# Shaping an antibody against Alsin, mutation by mutation

The target was a segment of human Alsin, the protein encoded by ALS2. The site was a mostly helical surface mixing hydrophobic, polar and positively charged side chains.

Target sequence: GYIASLHELATTERRFYSKLSDIKSQILRPLLSLENLGTTTTVQLLQEVASRFSKLCYLIGQHGASLSSFLHGVKEARSLVILKHSSLFLDSYTEYCTSITNFLVMGGFQLLAKPAIDFLNKNQELLQDLSEVNDENTQLMEILNTLFFLPIRRLHNYAKVLLKLATCFEVASPEYQKLQDSSSCYECLALHLGRK

Starting antibody Fv: VH: EVQLVESGAEVKKPGSSVKVSCKASGGTFSDYAISWVRQAPGQGPEWMGGIIPIFGEAEYAPKFQGRVTITADDFAGTVYMELSSLRSEDTAMYYCARESYWGDYFDYWGKGTTVTVSS VL: QSVLTQPPSVSAAPGQKVTISCSGSSSNIGDNYVSWYQQLPGTAPKLLIYDNNWRPSGIPDRFSGSKSGTSATLGITGLQTGDEANYYCGTWDSSLSAGYVFGGGTKLTVL

The predicted pose of the binder on its target:
Amino acid sequence: GYIASLHELATTERRFYSKLSDIKSQILRPLLSLENLGTTTTVQLLQEVASRFSKLCYLIGQHGASLSSFLHGVKEARSLVILKHSSLFLDSYTEYCTSITNFLVMGGFQLLAKPAIDFLNKNQELLQDLSEVNDENTQLMEILNTLFFLPIRRLHNYAKVLLKLATCFEVASPEYQKLQDSSSCYECLALHLGRK
Amino acid sequence: EVQLVESGAEVKKPGSSVKVSCKASGGTFSDYAISWVRQAPGQGPEWMGGIIPIFGEAEYAPKFQGRVTITADDFAGTVYMELSSLRSEDTAMYYCARESYWGDYFDYWGKGTTVTVSS
Amino acid sequence: QSVLTQPPSVSAAPGQKVTISCSGSSSNIGDNYVSWYQQLPGTAPKLLIYDNNWRPSGIPDRFSGSKSGTSATLGITGLQTGDEANYYCGTWDSSLSAGYVFGGGTKLTVL
Repeated sequence: GYIASLHELATTERRFYSKLSDIKSQILRPLLSLENLGTTTTVQLLQEVASRFSKLCYLIGQHGASLSSFLHGVKEARSLVILKHSSLFLDSYTEYCTSITNFLVMGGFQLLAKPAIDFLNKNQELLQDLSEVNDENTQLMEILNTLFFLPIRRLHNYAKVLLKLATCFEVASPEYQKLQDSSSCYECLALHLGRK
Repeated sequence: EVQLVESGAEVKKPGSSVKVSCKASGGTFSDYAISWVRQAPGQGPEWMGGIIPIFGEAEYAPKFQGRVTITADDFAGTVYMELSSLRSEDTAMYYCARESYWGDYFDYWGKGTTVTVSS
Repeated sequence: QSVLTQPPSVSAAPGQKVTISCSGSSSNIGDNYVSWYQQLPGTAPKLLIYDNNWRPSGIPDRFSGSKSGTSATLGITGLQTGDEANYYCGTWDSSLSAGYVFGGGTKLTVL
């Protein structure tokens, strides 16, 4: 029911935050601290990725903490942040996915300088673990692609949870319509961003 | 362009309270951490605490815990800082600043507002 | 309290180079990324350097930053009269009951 779906959202959001936080602290910040990272253009594109990734990480972390208030009955259902402020979340995901797509189209991680490539190779086992890639023969570049597109998979999960929440209301109700519309927005965005 | 504008200067007596507002324009600020930083004459800045308006929960520096209250009005696009039990050492310039999502630093600052505490 | 120690003042002639130090401890500068802020007379602080050595868009490359151990350094070359300001280092302090900490500031005079 409603409470079970909120518990699912809260649990998976905290788990997703932990994963993004690890990617930021163990991969992105050390990588971008290297003196010899690559060309000016490549570095600027990667810095934009990191900026948008960090915004998502922050929003997801705070969203997870806020869901505890819902579970303890402190806030009304209409104040659920992914419903009330869905455009902010959708925009943040879009900006991130645009940044990673731009970086990859211009050559991506393959155009980084040798110290950066060496750092990534040294951390390949961590990258595979964080990306949850099951095939141990997967190449570094595929692991990196899977890792940095994890946010697209999360959009689908938001759409699923919002639809589950909608089923707790009458089909003719305003609550049902808002939840269904929001679920459709998250799913539509996930499909559009997923074609890359 | 993000712009942060604090409310006007205040003169207060010891023992009273002051409430300063910070309004953002030129972009969304509801999903950014907005901090209050003060700077006494001739001294360095001092972080007081912050809030992310859409989540509504504030953090406070230990020095100010119990005396400062930071709130947000999401509709008005405004963050408030209230400092109680004022003393002369609270005389300072008070800034609101936006925290970067990347790291723990402040990428946009308001112009600041003076709070003067005198008898 | 963490100790971010800066010299109170530095001076140099136009066109010359100056460095400003920021000394701390393992719980702040040692373990965390350092930022630098410029405060021109009568204005709010402005971000100058982040992540030890990176410049935000619009900051000229004559401003540079570095970190070694528990110390950070801001370098300014090609000094201009418009660089006359107070400069502050800042960083997170990981110790208990800590938060964001700033240095006491360094006043740069361009003679």

Every structure and binding outcome here was computed rather than measured. Antibody residues carry H: for the heavy chain or L: for the light chain, target residues have no prefix, and numbering is sequential along each chain. Each design was built on the best one so far, called the baseline.

## 1. H:I52L

In silico, the H:I52L variant's affinity was on par with the baseline's, and both rated poorly. The mutation moved the branch point of a hydrophobic side chain in CDR-H2. Neither antibody settled into a reliable position on Alsin, leaving no contacts to compare. The starting design remained the baseline.

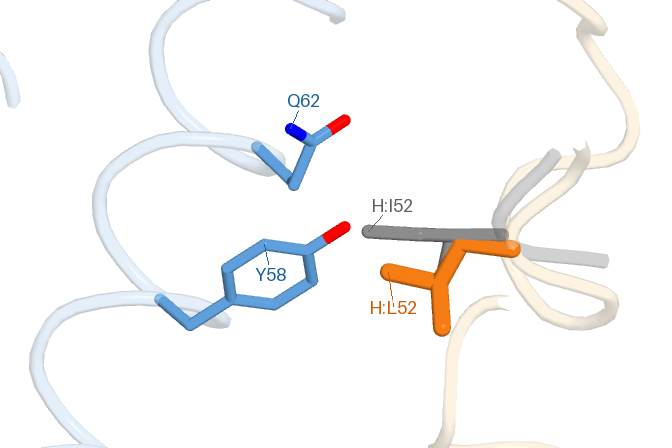
H:I52L with Y58 and Q62, showing the old side chain in gray, the new one in orange and target residues in blue. Only one of the repeated predictions is pictured each time, with dashes for its possible hydrogen bonds; the text goes by what most predictions agree on, which may be fewer bonds.

## 2. H:W102L + L:Y50E

For H:W102L + L:Y50E, predicted binding was flat. An aromatic ring gave way to a smaller hydrophobic group in CDR-H3, and another to an acid in the light framework. The binding orientation was still uncertain, and both mutations were dropped.

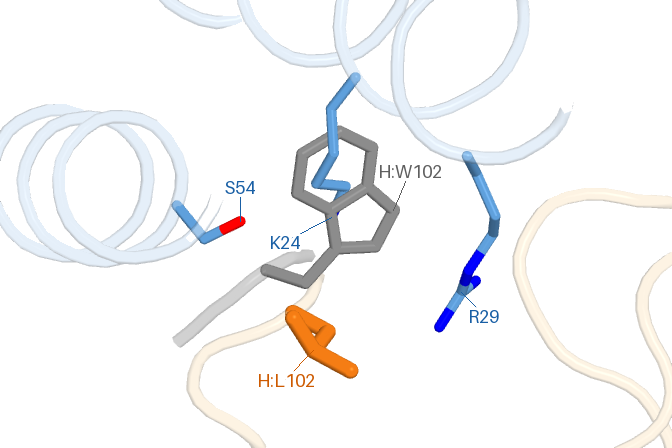
H:W102L with K24, R29 and S54, with the old antibody overlaid on the new pose.

## 3. H:E59K + L:W54R

Taken together, H:E59K + L:W54R appeared to favor binding greatly in the model, and a credible complex emerged. In CDR-L2, the arginine replacing tryptophan rested against L32. In CDR-H2, H:K59 reversed a negative charge but found no lasting partner.

Arginine's hydrocarbon stem can lie against a leucine while its charged tip stays in water. That may have helped, but neither mutation was tested alone. Both entered the baseline.

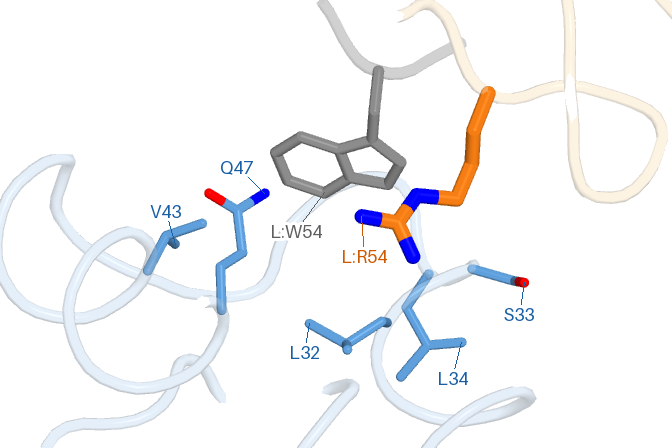
L:W54R with L32, S33, L34, V43 and Q47.

## 4. H:E57T + H:K59E + L:R54K

Predicted binding strength for H:E57T + H:K59E + L:R54K was probably lower than the baseline's. In CDR-H2, H:E57 had grazed S69, whereas threonine leaned on E76 and A77. Position H:59, a glutamate again, still had no stable contact. L:K54 only brushed L32 and S33, so looser packing than arginine's is one possible cause. The baseline stood.

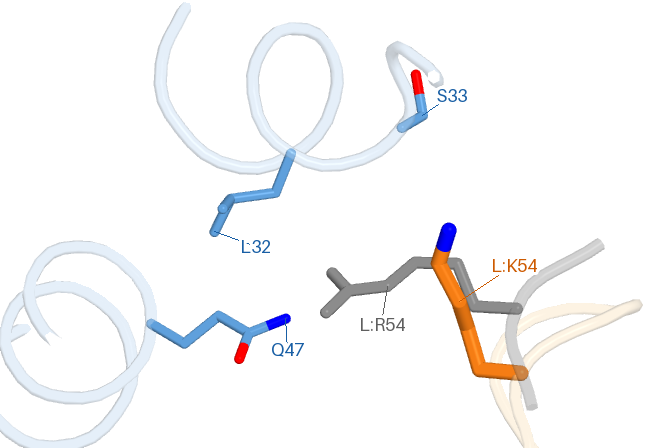
L:R54K with L32, S33 and Q47.

## 5. H:S30R + H:I54L + H:E57T

With H:S30R + H:I54L + H:E57T applied, modelled binding was reduced. In CDR-H1, arginine just reached H85, where serine had made no regular contact. In CDR-H2, leucine kept isoleucine's contact with H85 and added L88, while H:T57 lost the faint touch on S69.

Elsewhere, framework residue H:D74 lost its salt bridge to K84 and its hydrogen bond to H85. Those losses may have outweighed the extra packing, and the mutations were discarded.

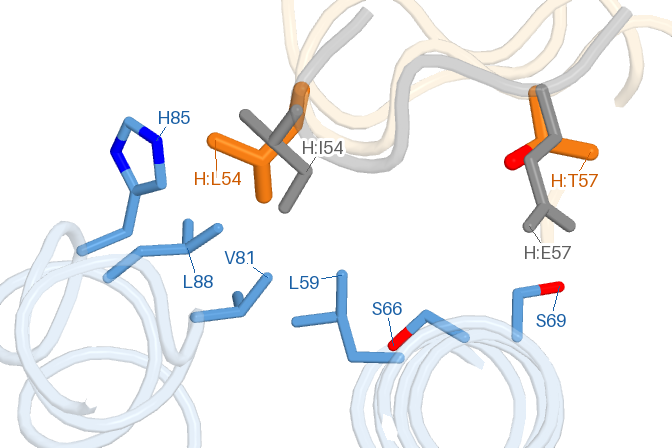
H:I54L and H:E57T with L59, S66, S69, V81, H85 and L88.

## 6. H:S30R + H:D31L + H:E57T

In silico, affinity for H:S30R + H:D31L + H:E57T declined slightly. Again H:R30 skimmed H85 and H:T57 had no firm partner. In CDR-H1, H:D31 had formed a salt bridge with K55 and packed against L88. Leucine lay against K55, L59 and L88 but could not pair with the lysine's charge, plausibly a poor trade. The baseline was unchanged.

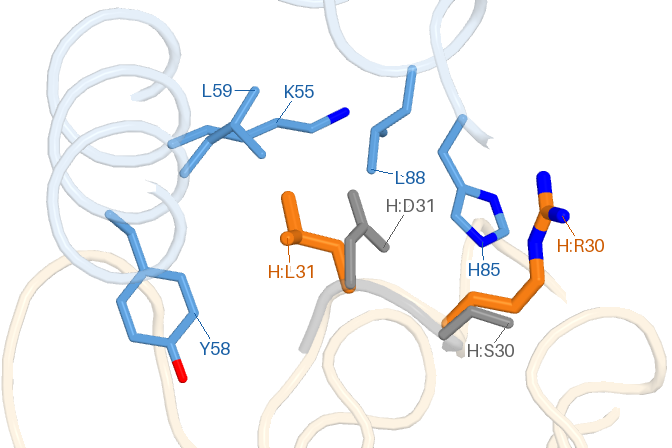
H:D31L and H:S30R with K55, Y58, L59, H85 and L88.

## 7. H:S30R

Taken on its own, H:S30R was predicted to favor binding. Unlike the short serine, arginine hydrogen-bonded to H85 and packed against L88, and H:D74 gained packing against H85. A long side chain with a polar tip seems to suit this mixed patch.

In designs 5 and 6 the same arginine had only grazed H85, suggesting that its companion mutations masked its value. H:S30R joined the baseline.

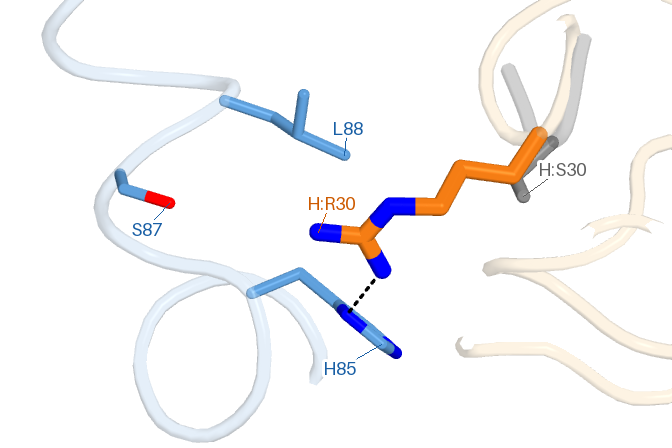
H:S30R with H85, S87 and L88.

## 8. L:N53K

Computed binding strength for L:N53K seemed level with the baseline's. The CDR-L2 asparagine had made no consistent contact, and the longer lysine only just reached S33. Next door, L:R54 regained its packing against L32. These shifts apparently counted for little, and the baseline stayed.

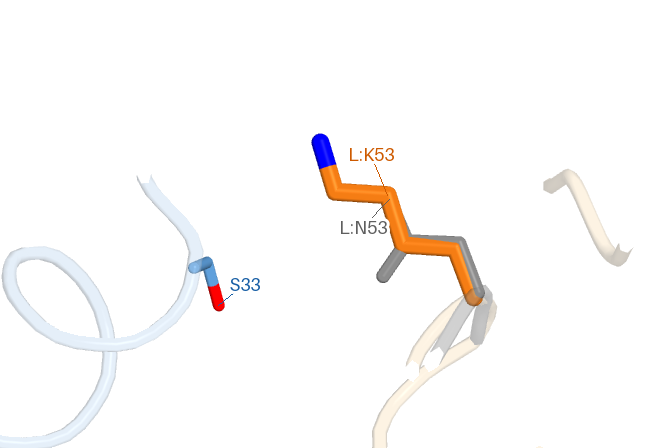
L:N53K with S33.

## 9. H:E57S

With H:E57S applied, predicted binding was maintained. In this baseline H:E57 hydrogen-bonded to S69, a link the shorter serine gave up. H:A33 gained packing against Y58, while H:R30 lost its packing against L88, as did H:W102 against K24 and S54. The contacts alone did not explain why those losses were tolerated. The baseline was kept.

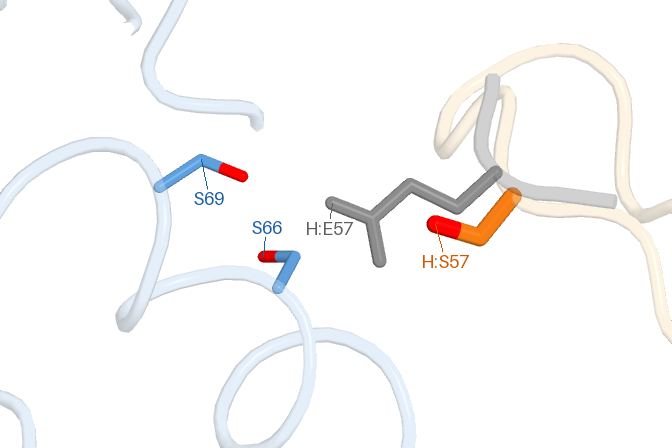
H:E57S with S66 and S69.

## 10. H:E57S + L:N53K

For H:E57S + L:N53K, predicted binding was up, although neither mutation had helped alone. As before, H:S57 gave up the hydrogen bond to S69 and L:K53 brushed S33, so direct contacts did not account for the gain.

Both mutations made the antibody more positive, but with lysines and an arginine in the site, simple charge attraction is not an obvious explanation either. The pair was carried forward.

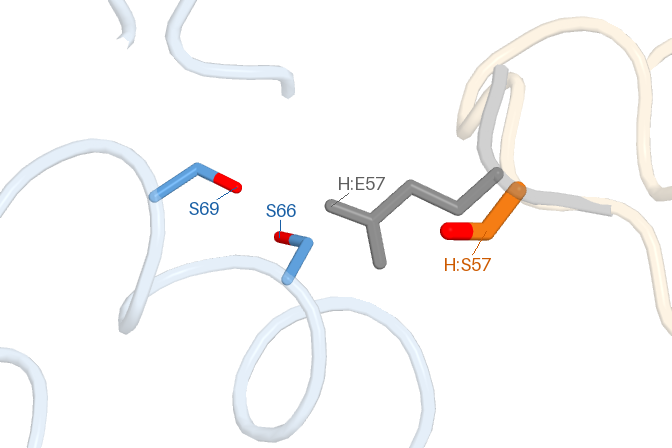
H:E57S, as part of the double mutation, with S66 and S69.

## 11. H:G103M + L:D31E + L:N32K

As a set, H:G103M + L:D31E + L:N32K appeared to disfavor binding strongly in the model. In CDR-H3, glycine had lightly touched K24 and R29, whereas methionine packed against Y58. H:D104 gained a salt bridge with R29, but H:W102 lost its hold on L28. Neither CDR-L1 position engaged Alsin steadily before or after.

Glycine allows backbone shapes that other residues resist, so replacing it may have distorted the loop, though its effect was not isolated. All three were dropped.

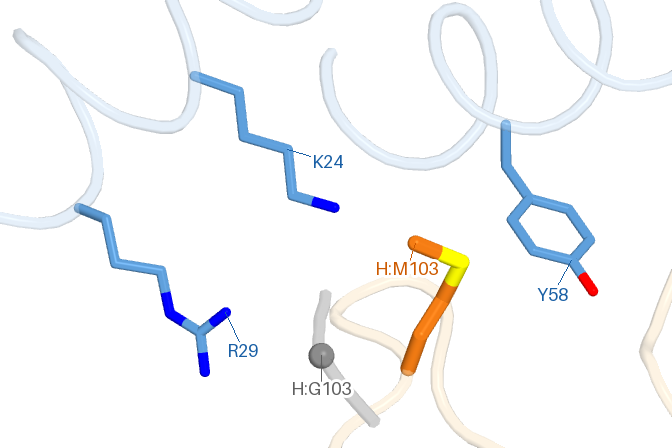
H:G103M with K24, R29 and Y58.

## 12. H:D31E + H:Y32W

Predicted binding strength for H:D31E + H:Y32W was lower than the baseline's. Glutamate preserved the K55 salt bridge and L88 contact and added packing against K55. Neither aromatic residue at H:32 had a stable target partner. H:A33 also picked up Y58, and H:D104 paired with R29.

These added contacts did not explain the decline, though the larger side chains may have strained CDR-H1. Neither was kept.

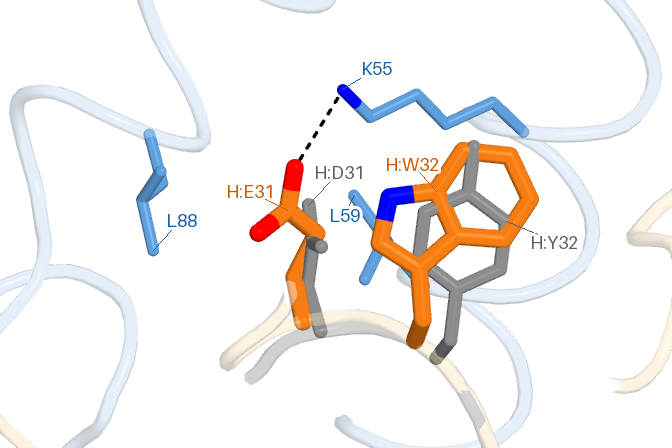
H:D31E and H:Y32W with K55, L59 and L88.

## 13. H:R98K + L:D31N + L:N32K

With H:R98K + L:D31N + L:N32K applied, modelled binding was probably reduced. None of these CDR-H3 and CDR-L1 positions held the target before or after, suggesting an indirect effect. Packing appeared between H:T28 and L88, H:A33 and Y58, and H:F55 and F89. It disappeared between H:D31 and L88 and, as in design 11, between H:W102 and L28. The baseline held.

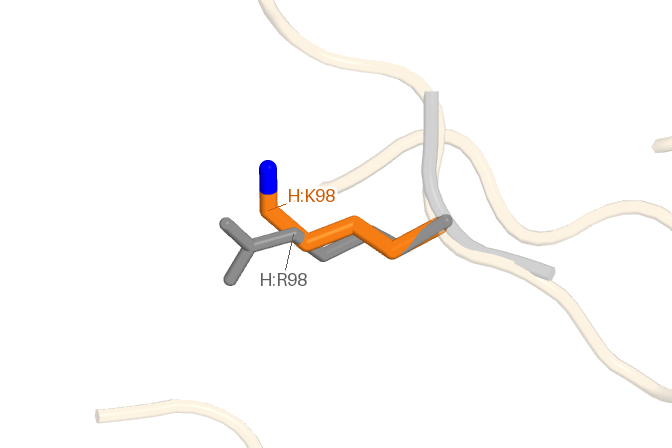
H:R98K, with no target residue near enough to draw.

## 14. H:D31E + H:R98K

In silico, affinity for H:D31E + H:R98K declined slightly. Glutamate again kept aspartate's contacts and added packing against K55, while H:98 remained without a target partner. New packing joined H:R30 to H85, H:A33 to Y58 and H:F55 to L59. Both mutations preserved charge, so a subtle cost in shape is possible, but the contacts revealed none. Both were discarded.

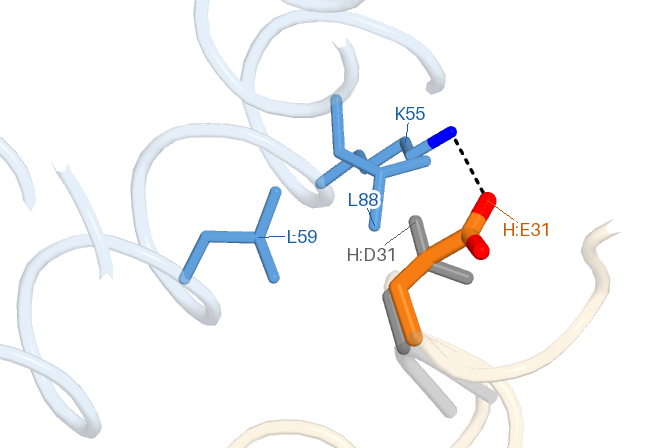
H:D31E with K55, L59 and L88.

## What Alsin wants from a binder

Design 10 was the best overall, with a confidently modelled interface and far better predicted binding than the start. It carried H:S30R + H:E57S + H:E59K + L:N53K + L:W54R.

Final sequence: VH: EVQLVESGAEVKKPGSSVKVSCKASGGTFRDYAISWVRQAPGQGPEWMGGIIPIFGSAKYAPKFQGRVTITADDFAGTVYMELSSLRSEDTAMYYCARESYWGDYFDYWGKGTTVTVSS VL: QSVLTQPPSVSAAPGQKVTISCSGSSSNIGDNYVSWYQQLPGTAPKLLIYDNKRRPSGIPDRFSGSKSGTSATLGITGLQTGDEANYYCGTWDSSLSAGYVFGGGTKLTVL

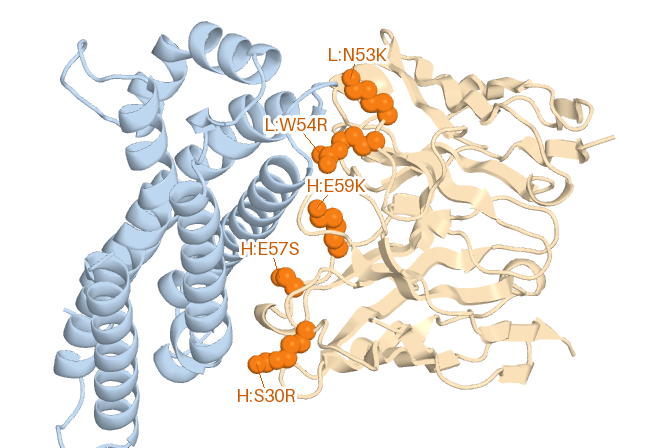
The final complex, with Alsin in pale blue, the antibody in pale orange and side chains that differ from the start as orange spheres.

The predictions favored aromatic and hydrophobic side chains along the helices. H:Y101 lay against S54, K55 and Y58, and H:W102 against K24, L28, R29, L32 and A50, with each making a backbone hydrogen bond to K24. H:I52, H:I54 and H:F55 together covered Y58, Q62, H63, V81, H85 and L88. H:F75 met K84 and H85, and L:Y33 met R29.

They also favored acids facing the target's positive charges: H:D31 with K55, H:D74 with K84 and L:D51 with R29. Arginine suited H:30, beside H85 and L88, and apparently L:54, beside L32. H:S57 and L:K53 helped only together.

Evidence on what to avoid came from combined mutations and is less certain. The predictions leaned against replacing H:G103, lengthening or neutralizing H:D31, and disturbing the polar contacts of H:D74 or the packing of H:W102 against L28, even when new contacts formed in exchange.